# Shaping an antibody against a DUF2129 domain-containing protein

The surface this antibody covers takes in a short helix, a loop and a neighboring strand, where lysines and arginines lie beside hydrophobic side chains. It belongs to a DUF2129 domain-containing protein from the Terrabacteria group.

Target sequence: MTVERQGLVIYYNNDATIKYLRKDIRIHYLSKKNGYAVVYYNKSHEDDIMKSLKTNQGIAKIEKSNLQYDLYSFSE

Starting antibody Fv: VH: QVQLQQSGAEVKKPGESLKISCKGSGYTFTSYHIGWVRQMPGKGLEWMGIISPSDSKTRYSPSFQGQVTISADKSISTAYMQWSSLKASDTAMYYCARLVPDPGGGLGEDAHVLIDIWGQGTMVTVSS VL: DIQMTQSPSTLSASVGDRVTITCRASQSIGFAVAWYQQKPGKAPKLLIYQAILLESGVPSRFSGSESGTEFTLTISSLQPDDFATYYCQQTLKARSTFGQGTKLEIK

The predicted pose of the binder on its target:
């Protein structure tokens, strides 16, 4: 099964930002020391996700991430 | 202060009905889902199900579907668990739990189930 | 449903020891693991979420790790207050599941 996905790097100000992260955002990698998460989500949810993230004061910066090959980056 | 206050301990006989309560205070009750966890004497924790108090939608674990009824009355910030006919095997501690909210969703397959606040528990004893 | 296999079921240790409790998920769940501490006669409390992040107010001697489908809870220097039962939980799916529990006892 193939799902089109988008990656992000989320830089956060405190761990609570991750605690309350939307469930439709999946965490691929989490750096406690450096305060960031590499995440991915189904592109079909992008508008709602970006709207939610832009209003979250616990997020310092968001960068789009190239997770490489949709078929080889993740599996269900 | 954020807390969940559960109703007192119950001693019942098989076949009797029971409704126990879980009252939330110190926060906006409808902003959080409520989960229920069973702990049989000397055993571990078992996830029972969740309710969205704002619209009363529920999602049960398979072992508990049809065995109990989870409900809520948002006007008094209270969630309930109900048995129509208790069995001795229902003897357990029952916890209600406040779940971390999901800004993007309701009670889907991937709803938030992280527990940030636990009620004190209601001990239910069912014996002949 | 996703199974969480927790080990050991009982662990005896002394104050000052470093202890490690393990949970294994039956499938890939990313970082979606929480750890809870429960003392006799009390409700559990949250220690760790997303496998590695400490809940506010939890002592820094507690830590979590993730490696594939293996998750650990570590207490770096055991204190008297830490003798309790510990549970992992998968938090990926709404049909959540707990590990069987690890009772940490004083040696």
């Amino acid at each position: 099964m193939t799902v089109e996905r988008q990656g992000l790097v989320i830089y956060y100000n405190n761990d609570a930002t991750i605690k309350y992260l939307r469930k439709d955002i999946r965490i691929h990698y989490l750096s406690k020391k450096n305060g960031y998460a590499v995440v991915y989500y189904n592109k079909s949810h992008e508008d709602d996700i970006m709207k939610s993230l832009k209003t979250n004061q616990g997020i310092a910066k968001i960068e789009k991430s190239n997770l490489q090959y949709d078929l080889y980056s993740f599996s269900e | 202060q954020v807390q969940l206050q559960q109703s007192g301990a119950e001693v019942k006989k098989p076949g009797e009905s029971l409704k126990i309560s879980c009252k939330g205070s110190g926060y906006t009750f409808t902003s959080y889902h409520i989960g229920w966890v069973r702990q049989m004497p000397g055993k571990g924790l078992e996830w029972m199900g969740i309710i969205s108090p704002s619209d009363s939608k529920t999602r049960y674990s398979p072992s508990f579907q049809g065995q109990v009824t989870i409900s809520a009355d948002k006007s008094i910030s209270t969630a309930y668990m109900q048995w129509s006919s208790l069995k001795a095997s229902d003897t357990a501690m029952y916890y209600c739990a406040r779940l971390v909210p999901d800004p993007g969703g309701g009670l889907g397959e991937d709803a938030h189930v992280l527990i940030d606040i636990w009620g004190q528990g209601t001990m239910v004893t069912v014996s002949s | 449903d996703i199974q969480m296999t927790q080990s050991p079921s009982t662990l005896s240790a002394s104050v000052g020891d470093r202890v490690t409790i393990t949970c294994r998920a039956s499938q890939s769940i990313g970082f979606a693991v929480a750890w809870y501490q429960q003392k006799p006669g009390k409700a559990p409390k949250l220690l760790i979420y997303q496998a590695i992040l400490l809940e506010s107010g939890v002592p820094s001697r507690f830590s979590g790790s993730e490696s594939g489908t293996e998750f650990t809870l570590t207490i770096s220097s055991l204190q008297p207050d830490d003798f309790a039962t510990y549970y992992c939980q998968q938090t990926l799916k709404a049909r959540s599941t707990f590990g069987q529990g690890t009772k940490l006892e004083i040696k």

All structures and binding effects described here are predicted, not measured. Numbering runs sequentially along each chain. Antibody residues are marked heavy or light, and the rest are the target's. Each trial makes swaps in the working design, the best so far, and is compared with it.

## Trial 1

What do heavy P101N and light L92M do?

Prediction: The modelled interaction gets weaker. Heavy P101 in CDR-H3 rests against target Y20, and light L92 in CDR-L3 against target R26. Both replacements only graze those partners, suggesting a looser fit.

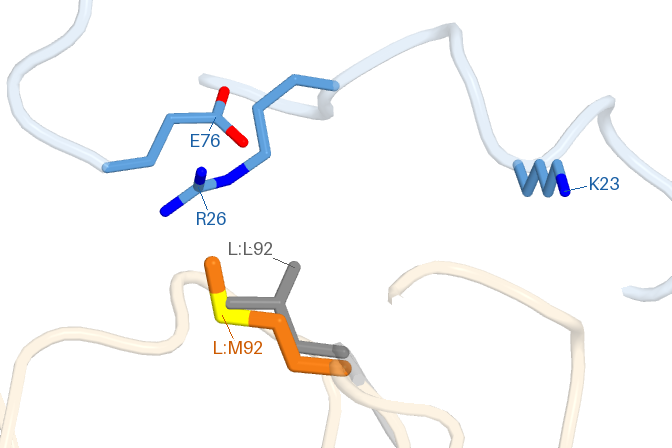
Light L92M, with the old side chain gray, the new one orange, and target K23, R26 and E76 blue. Each close-up shows one of several predicted models, with close polar atoms joined by dashes; the text follows the consensus of the predictions, so the two can differ.

## Trial 2

How do heavy G104S and light I52L fare?

Prediction: The modelled interaction holds about steady, and neither swap is kept. Heavy S104, like the glycine, only brushes the target loop around R22. In CDR-L2, light L52 retains contact with target L30 and adds a backbone hydrogen bond to K32, without evident gain.

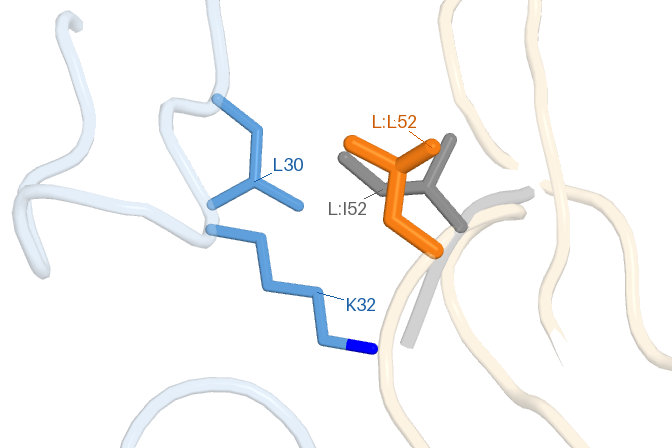
Light I52L beside target L30 and K32.

## Trial 3

What follows from heavy H112F with light T91Y?

Prediction: The pair weakens the modelled interaction. Heavy H112 contacts target K23 and hydrogen-bonds to the L21 backbone. Phenylalanine cannot make that bond and lies against D24 and R26 instead, while light Y91 newly skims R26. The pose shifts, and heavy V100 and L114 lose target K19.

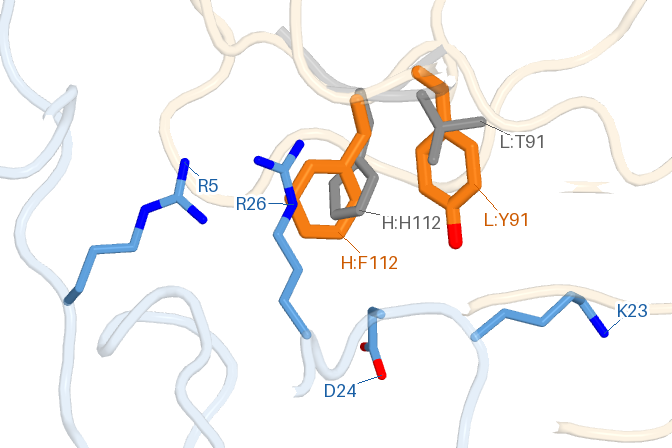
Heavy H112F and light T91Y near target K23, D24 and R26, with the old binder overlaid on the new pose.

## Trial 4

What about heavy L114S and light K93N?

Prediction: The modelled interaction gets much weaker. Heavy L114 lies against target K19, a contact the small, polar serine loses. Light position 93 has no steady contact before or after, so the missing leucine is the likelier cause.

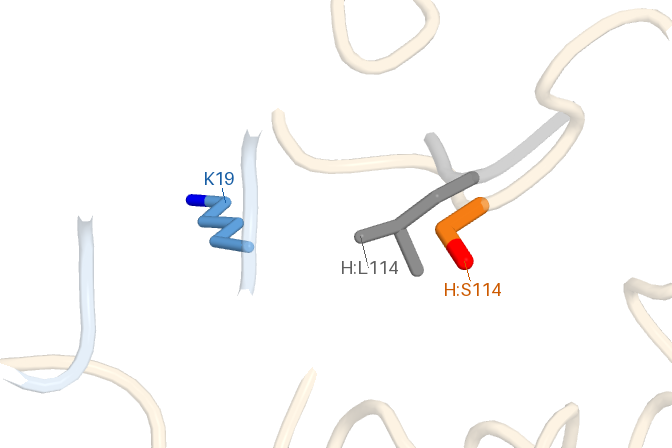
Heavy L114S with target K19.

## Trial 5

How does CDR-L2 respond to light Q50F and L53K?

Prediction: The modelled interaction becomes far weaker, with no reliable pose. Light Q50 originally meets target I18 and I27, while light L53 nestles among target D15, I18, L30 and K32. Lysine plausibly suits this partly hydrophobic site poorly, though the phenylalanine's bulk may also matter.

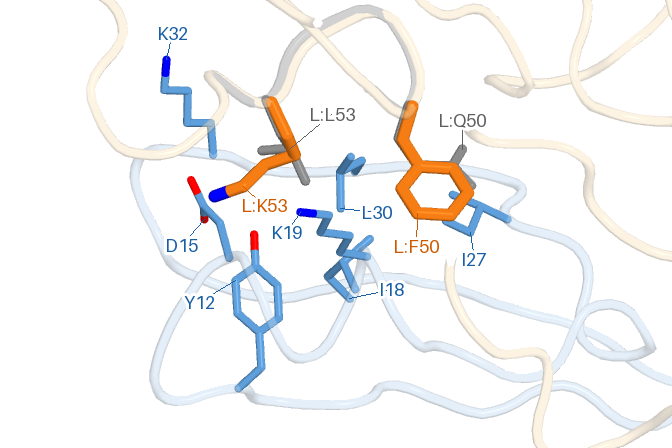
Light Q50F and L53K, overlaid on the earlier pose near target I18, I27, L30 and K32.

## Trial 6

What happens with heavy D102F and L114E?

Prediction: These swaps greatly weaken the modelled interaction and leave the pose uncertain. They remove an aspartate that hydrogen-bonds to the target K23 backbone and a leucine that contacts K19. Offering that lysine an opposite charge does not rescue the pair.

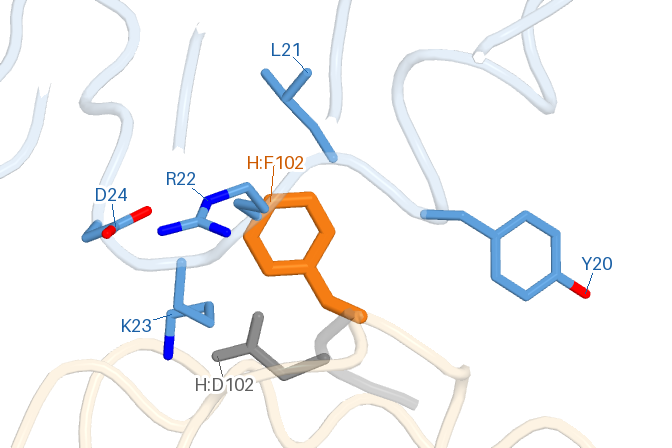
Heavy D102F, overlaid on the earlier pose near target Y20 through D24.

## Trial 7

Where do heavy A111Y and light L92K lead?

Prediction: The modelled interaction weakens. Both new residues make backbone hydrogen bonds to target K23, which the alanine only brushed. However, light K92 replaces leucine's packing against target R26 with a nearby positive charge, and repulsion may outweigh the new bonds.

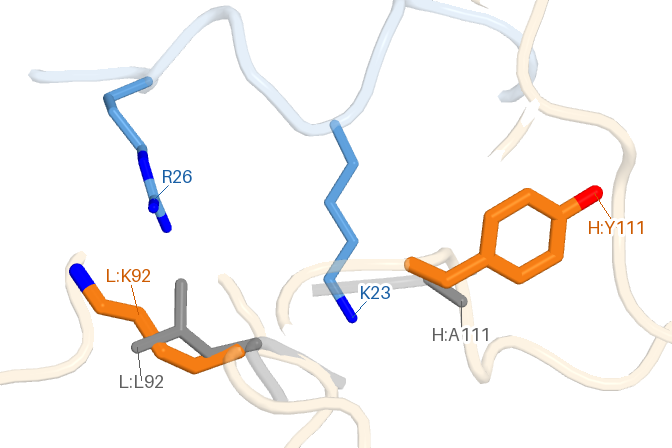
Heavy A111Y and light L92K with target K23 and R26.

## Trial 8

What is the effect of heavy L114V and light E55Y?

Prediction: A much weaker modelled interaction results, with no dependable placement. Both original residues engage target K19, heavy L114 by packing and light E55 by a salt bridge. Shortening one and neutralizing the other probably loosens that hold.

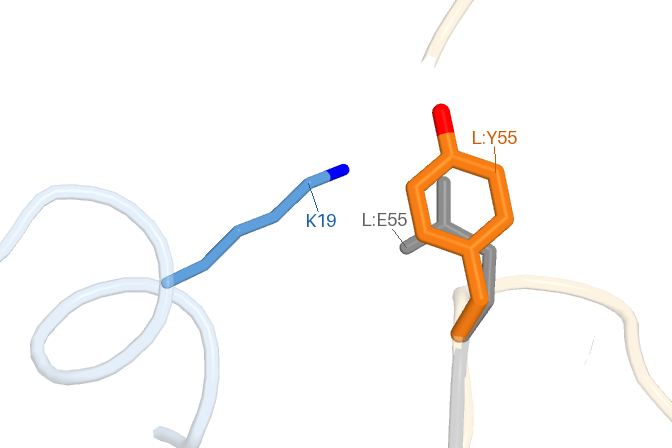
Light E55Y, overlaid on the earlier pose near target K19.

## Trial 9

How do heavy V100Y and H112D turn out?

Prediction: The modelled interaction gets far weaker. Heavy Y100 keeps target Y20 but loses K19, and heavy D112 keeps target K23 but loses the L21 hydrogen bond. Heavy P101, heavy D102 and light Q50 also lose packing, so the disturbance appears to spread.

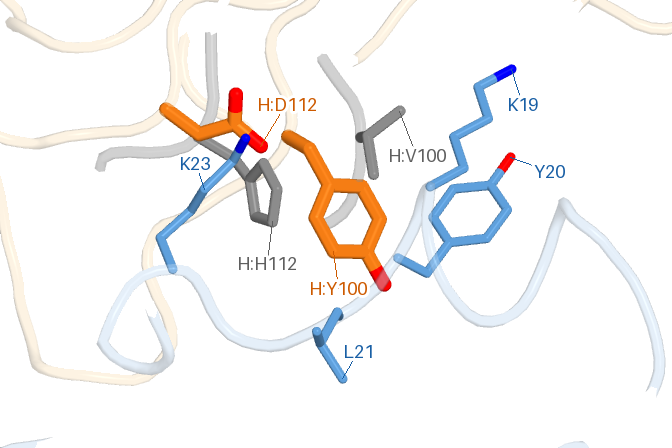
Heavy V100Y and H112D with target K19, Y20, L21 and K23.

## Trial 10

What comes of heavy G104E and light Y49I?

Prediction: The modelled interaction is weaker, although heavy E104 turns a glancing contact with target R22 into a salt bridge. In the framework, light I49 still meets target K19 but loses tyrosine's packing against D15 and its hydrogen bond to that residue's backbone. That loss may dominate.

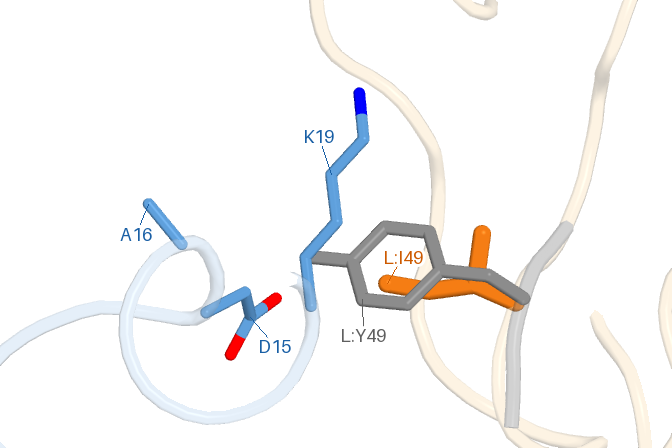
Light Y49I beside target D15, A16 and K19.

## Trial 11

What if heavy L114G accompanies light L92V?

Prediction: The modelled interaction weakens sharply, and no trustworthy pose emerges. The leucines lie against target K19 and R26, respectively. Glycine has no side chain and valine has less reach, so both contacts may suffer.

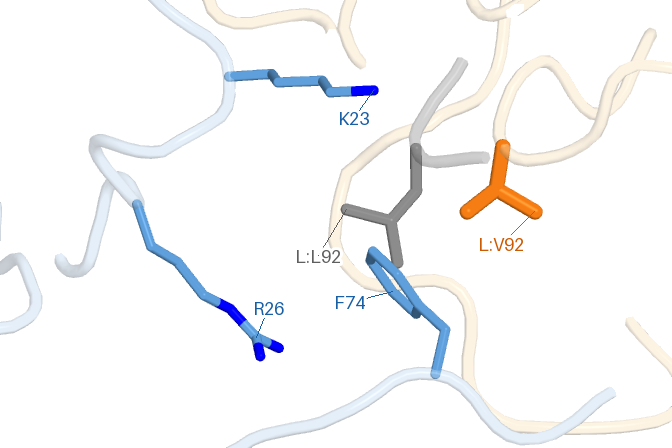
Light L92V with target K23, R26 and F74.

## Trial 12

What do light F31I and E55D change?

Prediction: They make the modelled interaction weaker. In CDR-L1, light F31 spans target I27 through L30, whereas isoleucine misses H28 and Y29. Light D55 preserves the salt bridge to target K19, but heavy L114 loses K19 and light Q50 loses I18. A broad ring seems to cover the strand better.

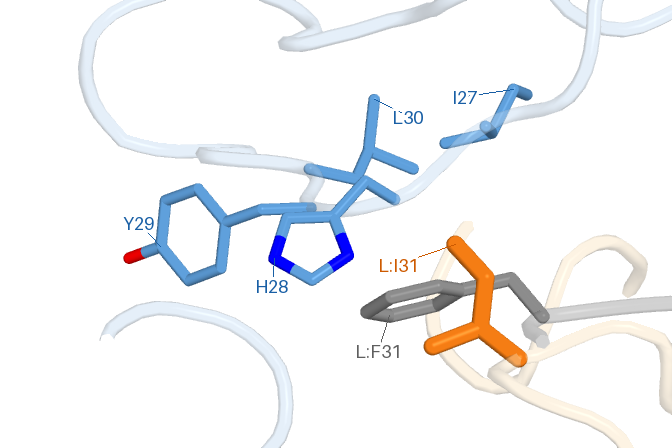
Light F31I along target I27, H28, Y29 and L30.

## Trial 13

How do light I52M and L53K perform together?

Prediction: The modelled interaction gets much weaker, and the pose is unresolved. Both original side chains touch target L30. Light L53K has now fared badly with two different companions, which points to the lysine without isolating it.

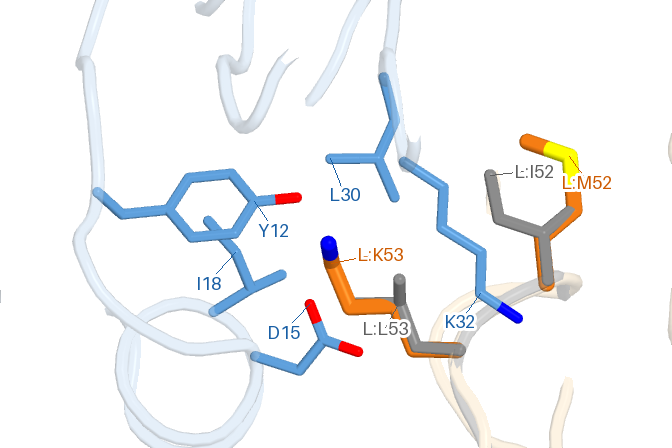
Light I52M and L53K, overlaid on the earlier pose near target D15, I18, L30 and K32.

## Trial 14

What happens with heavy H112E and light L92F?

Prediction: The modelled interaction gets stronger, and both swaps enter the working design. Heavy E112 trades the hydrogen bond to target L21 for a salt bridge with K23, perhaps reaching where the shorter aspartate did not. Light F92 keeps packing against target R26 and adds a backbone hydrogen bond to it. Either swap could drive the gain, which comes despite heavy L114 losing target K19.

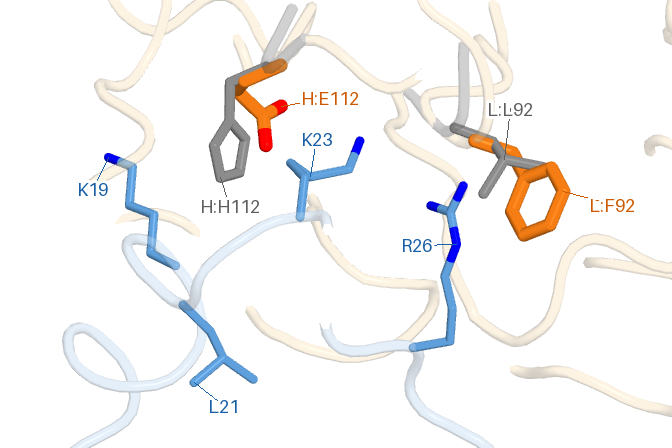
Heavy H112E and light L92F with target K19, L21, K23 and R26.

## Trial 15

What about heavy D110Y and light F92W?

Prediction: This pair strengthens the modelled interaction and is carried forward. Heavy D110 only skims the target, whereas tyrosine lies against R26 and E76 and hydrogen-bonds to E76. Light W92 keeps its hold on target R26 and extends to F74 and E76, so the larger rings plausibly help by widening the interface. Elsewhere, heavy L114 regains target K19, light K93 no longer sits near the like charge of target R26, and light F31 loses target I27.

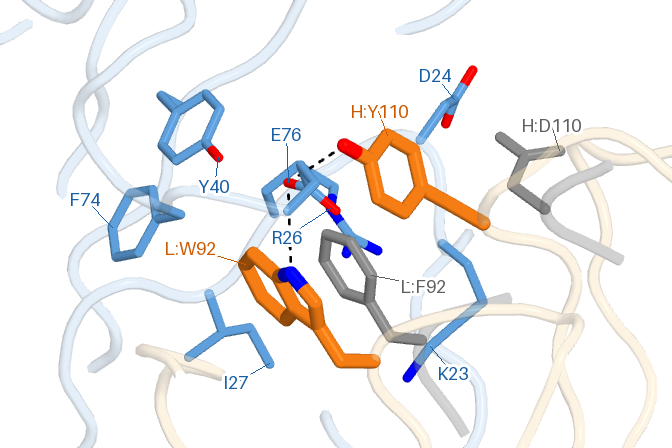
Heavy D110Y and light F92W with target R26, F74 and E76.

## Trial 16

What follows from heavy D102H and light Q27T?

Prediction: The modelled interaction gets weaker. Heavy H102 still touches target K23 but lacks aspartate's hydrogen bond to its backbone. Light T27 gives up only a faint contact with target S75, making the lost bond the likelier explanation.

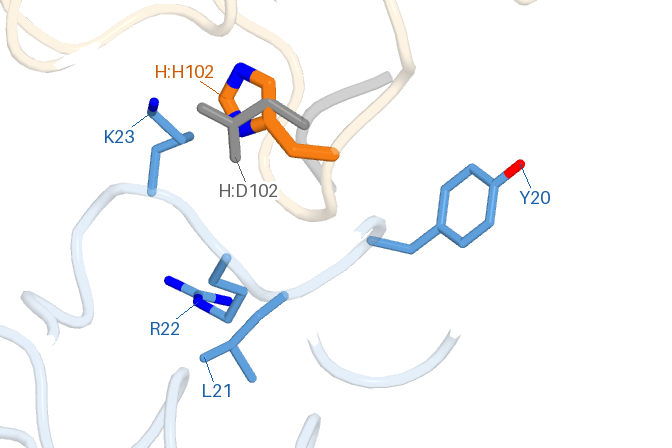
Heavy D102H beside target Y20 through K23.

## Trial 17

How do heavy Y110W and light S28R fare?

Prediction: The modelled interaction is essentially unchanged, so the working design stands. Heavy W110 keeps target R26 and E76 and adds S75, but loses the E76 hydrogen bond, possibly an even trade. Light R28 merely moves a marginal contact from target F74 and S75 to S73.

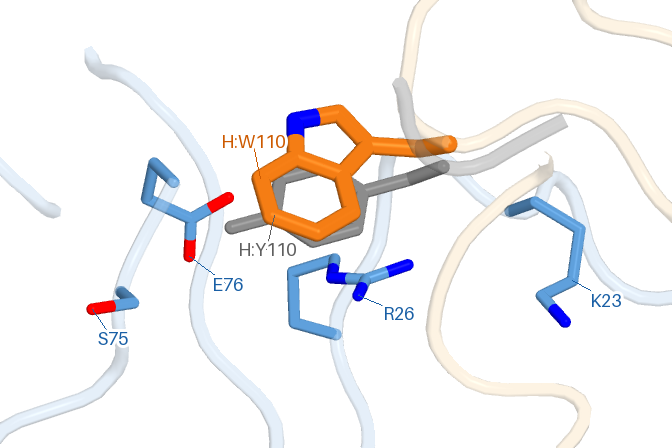
Heavy Y110W with target K23, R26, S75 and E76.

## What this target wants from a binder

The best design comes from trial 15 and carries heavy D110Y, heavy H112E and light L92W. Its modelled interaction is much stronger than the starting design's, and its interface is predicted with confidence.

Final sequence: VH: QVQLQQSGAEVKKPGESLKISCKGSGYTFTSYHIGWVRQMPGKGLEWMGIISPSDSKTRYSPSFQGQVTISADKSISTAYMQWSSLKASDTAMYYCARLVPDPGGGLGEYAEVLIDIWGQGTMVTVSS VL: DIQMTQSPSTLSASVGDRVTITCRASQSIGFAVAWYQQKPGKAPKLLIYQAILLESGVPSRFSGSESGTEFTLTISSLQPDDFATYYCQQTWKARSTFGQGTKLEIK

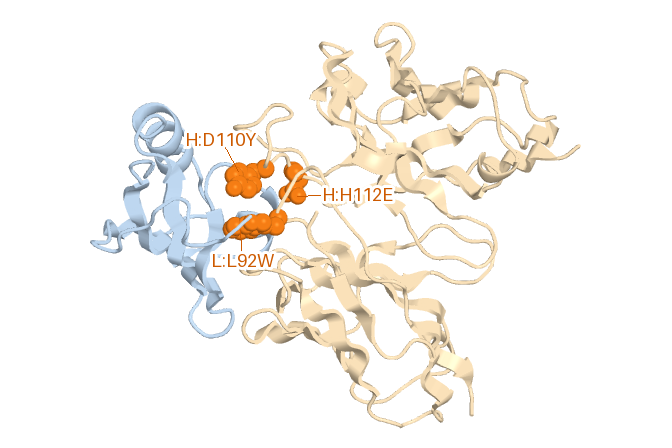
The final complex, with the target pale blue, the binder pale orange and side chains that differ from the start as orange spheres.

Because the swaps come in pairs, preferences at single positions are inferences. The predictions favor large aromatics at light 92 and heavy 110, together covering target R26, F74 and E76. Around target K23, they favor glutamate at heavy 112 for a salt bridge and aspartate at heavy 102 for a hydrogen bond to the backbone.

Along the target helix, they favor keeping nonpolar heavy V100, P101 and L114, hydrogen-bonding light Y49 and acidic light E55. Near target L30, they favor aromatic light F31 and hydrophobic light L53.

They disfavor lysine at light 53 or 92, each near a positive target residue, and every tested replacement of heavy L114. Adding an acid is not enough on this basic surface: the favored designs pair charges while keeping most of the surrounding packing.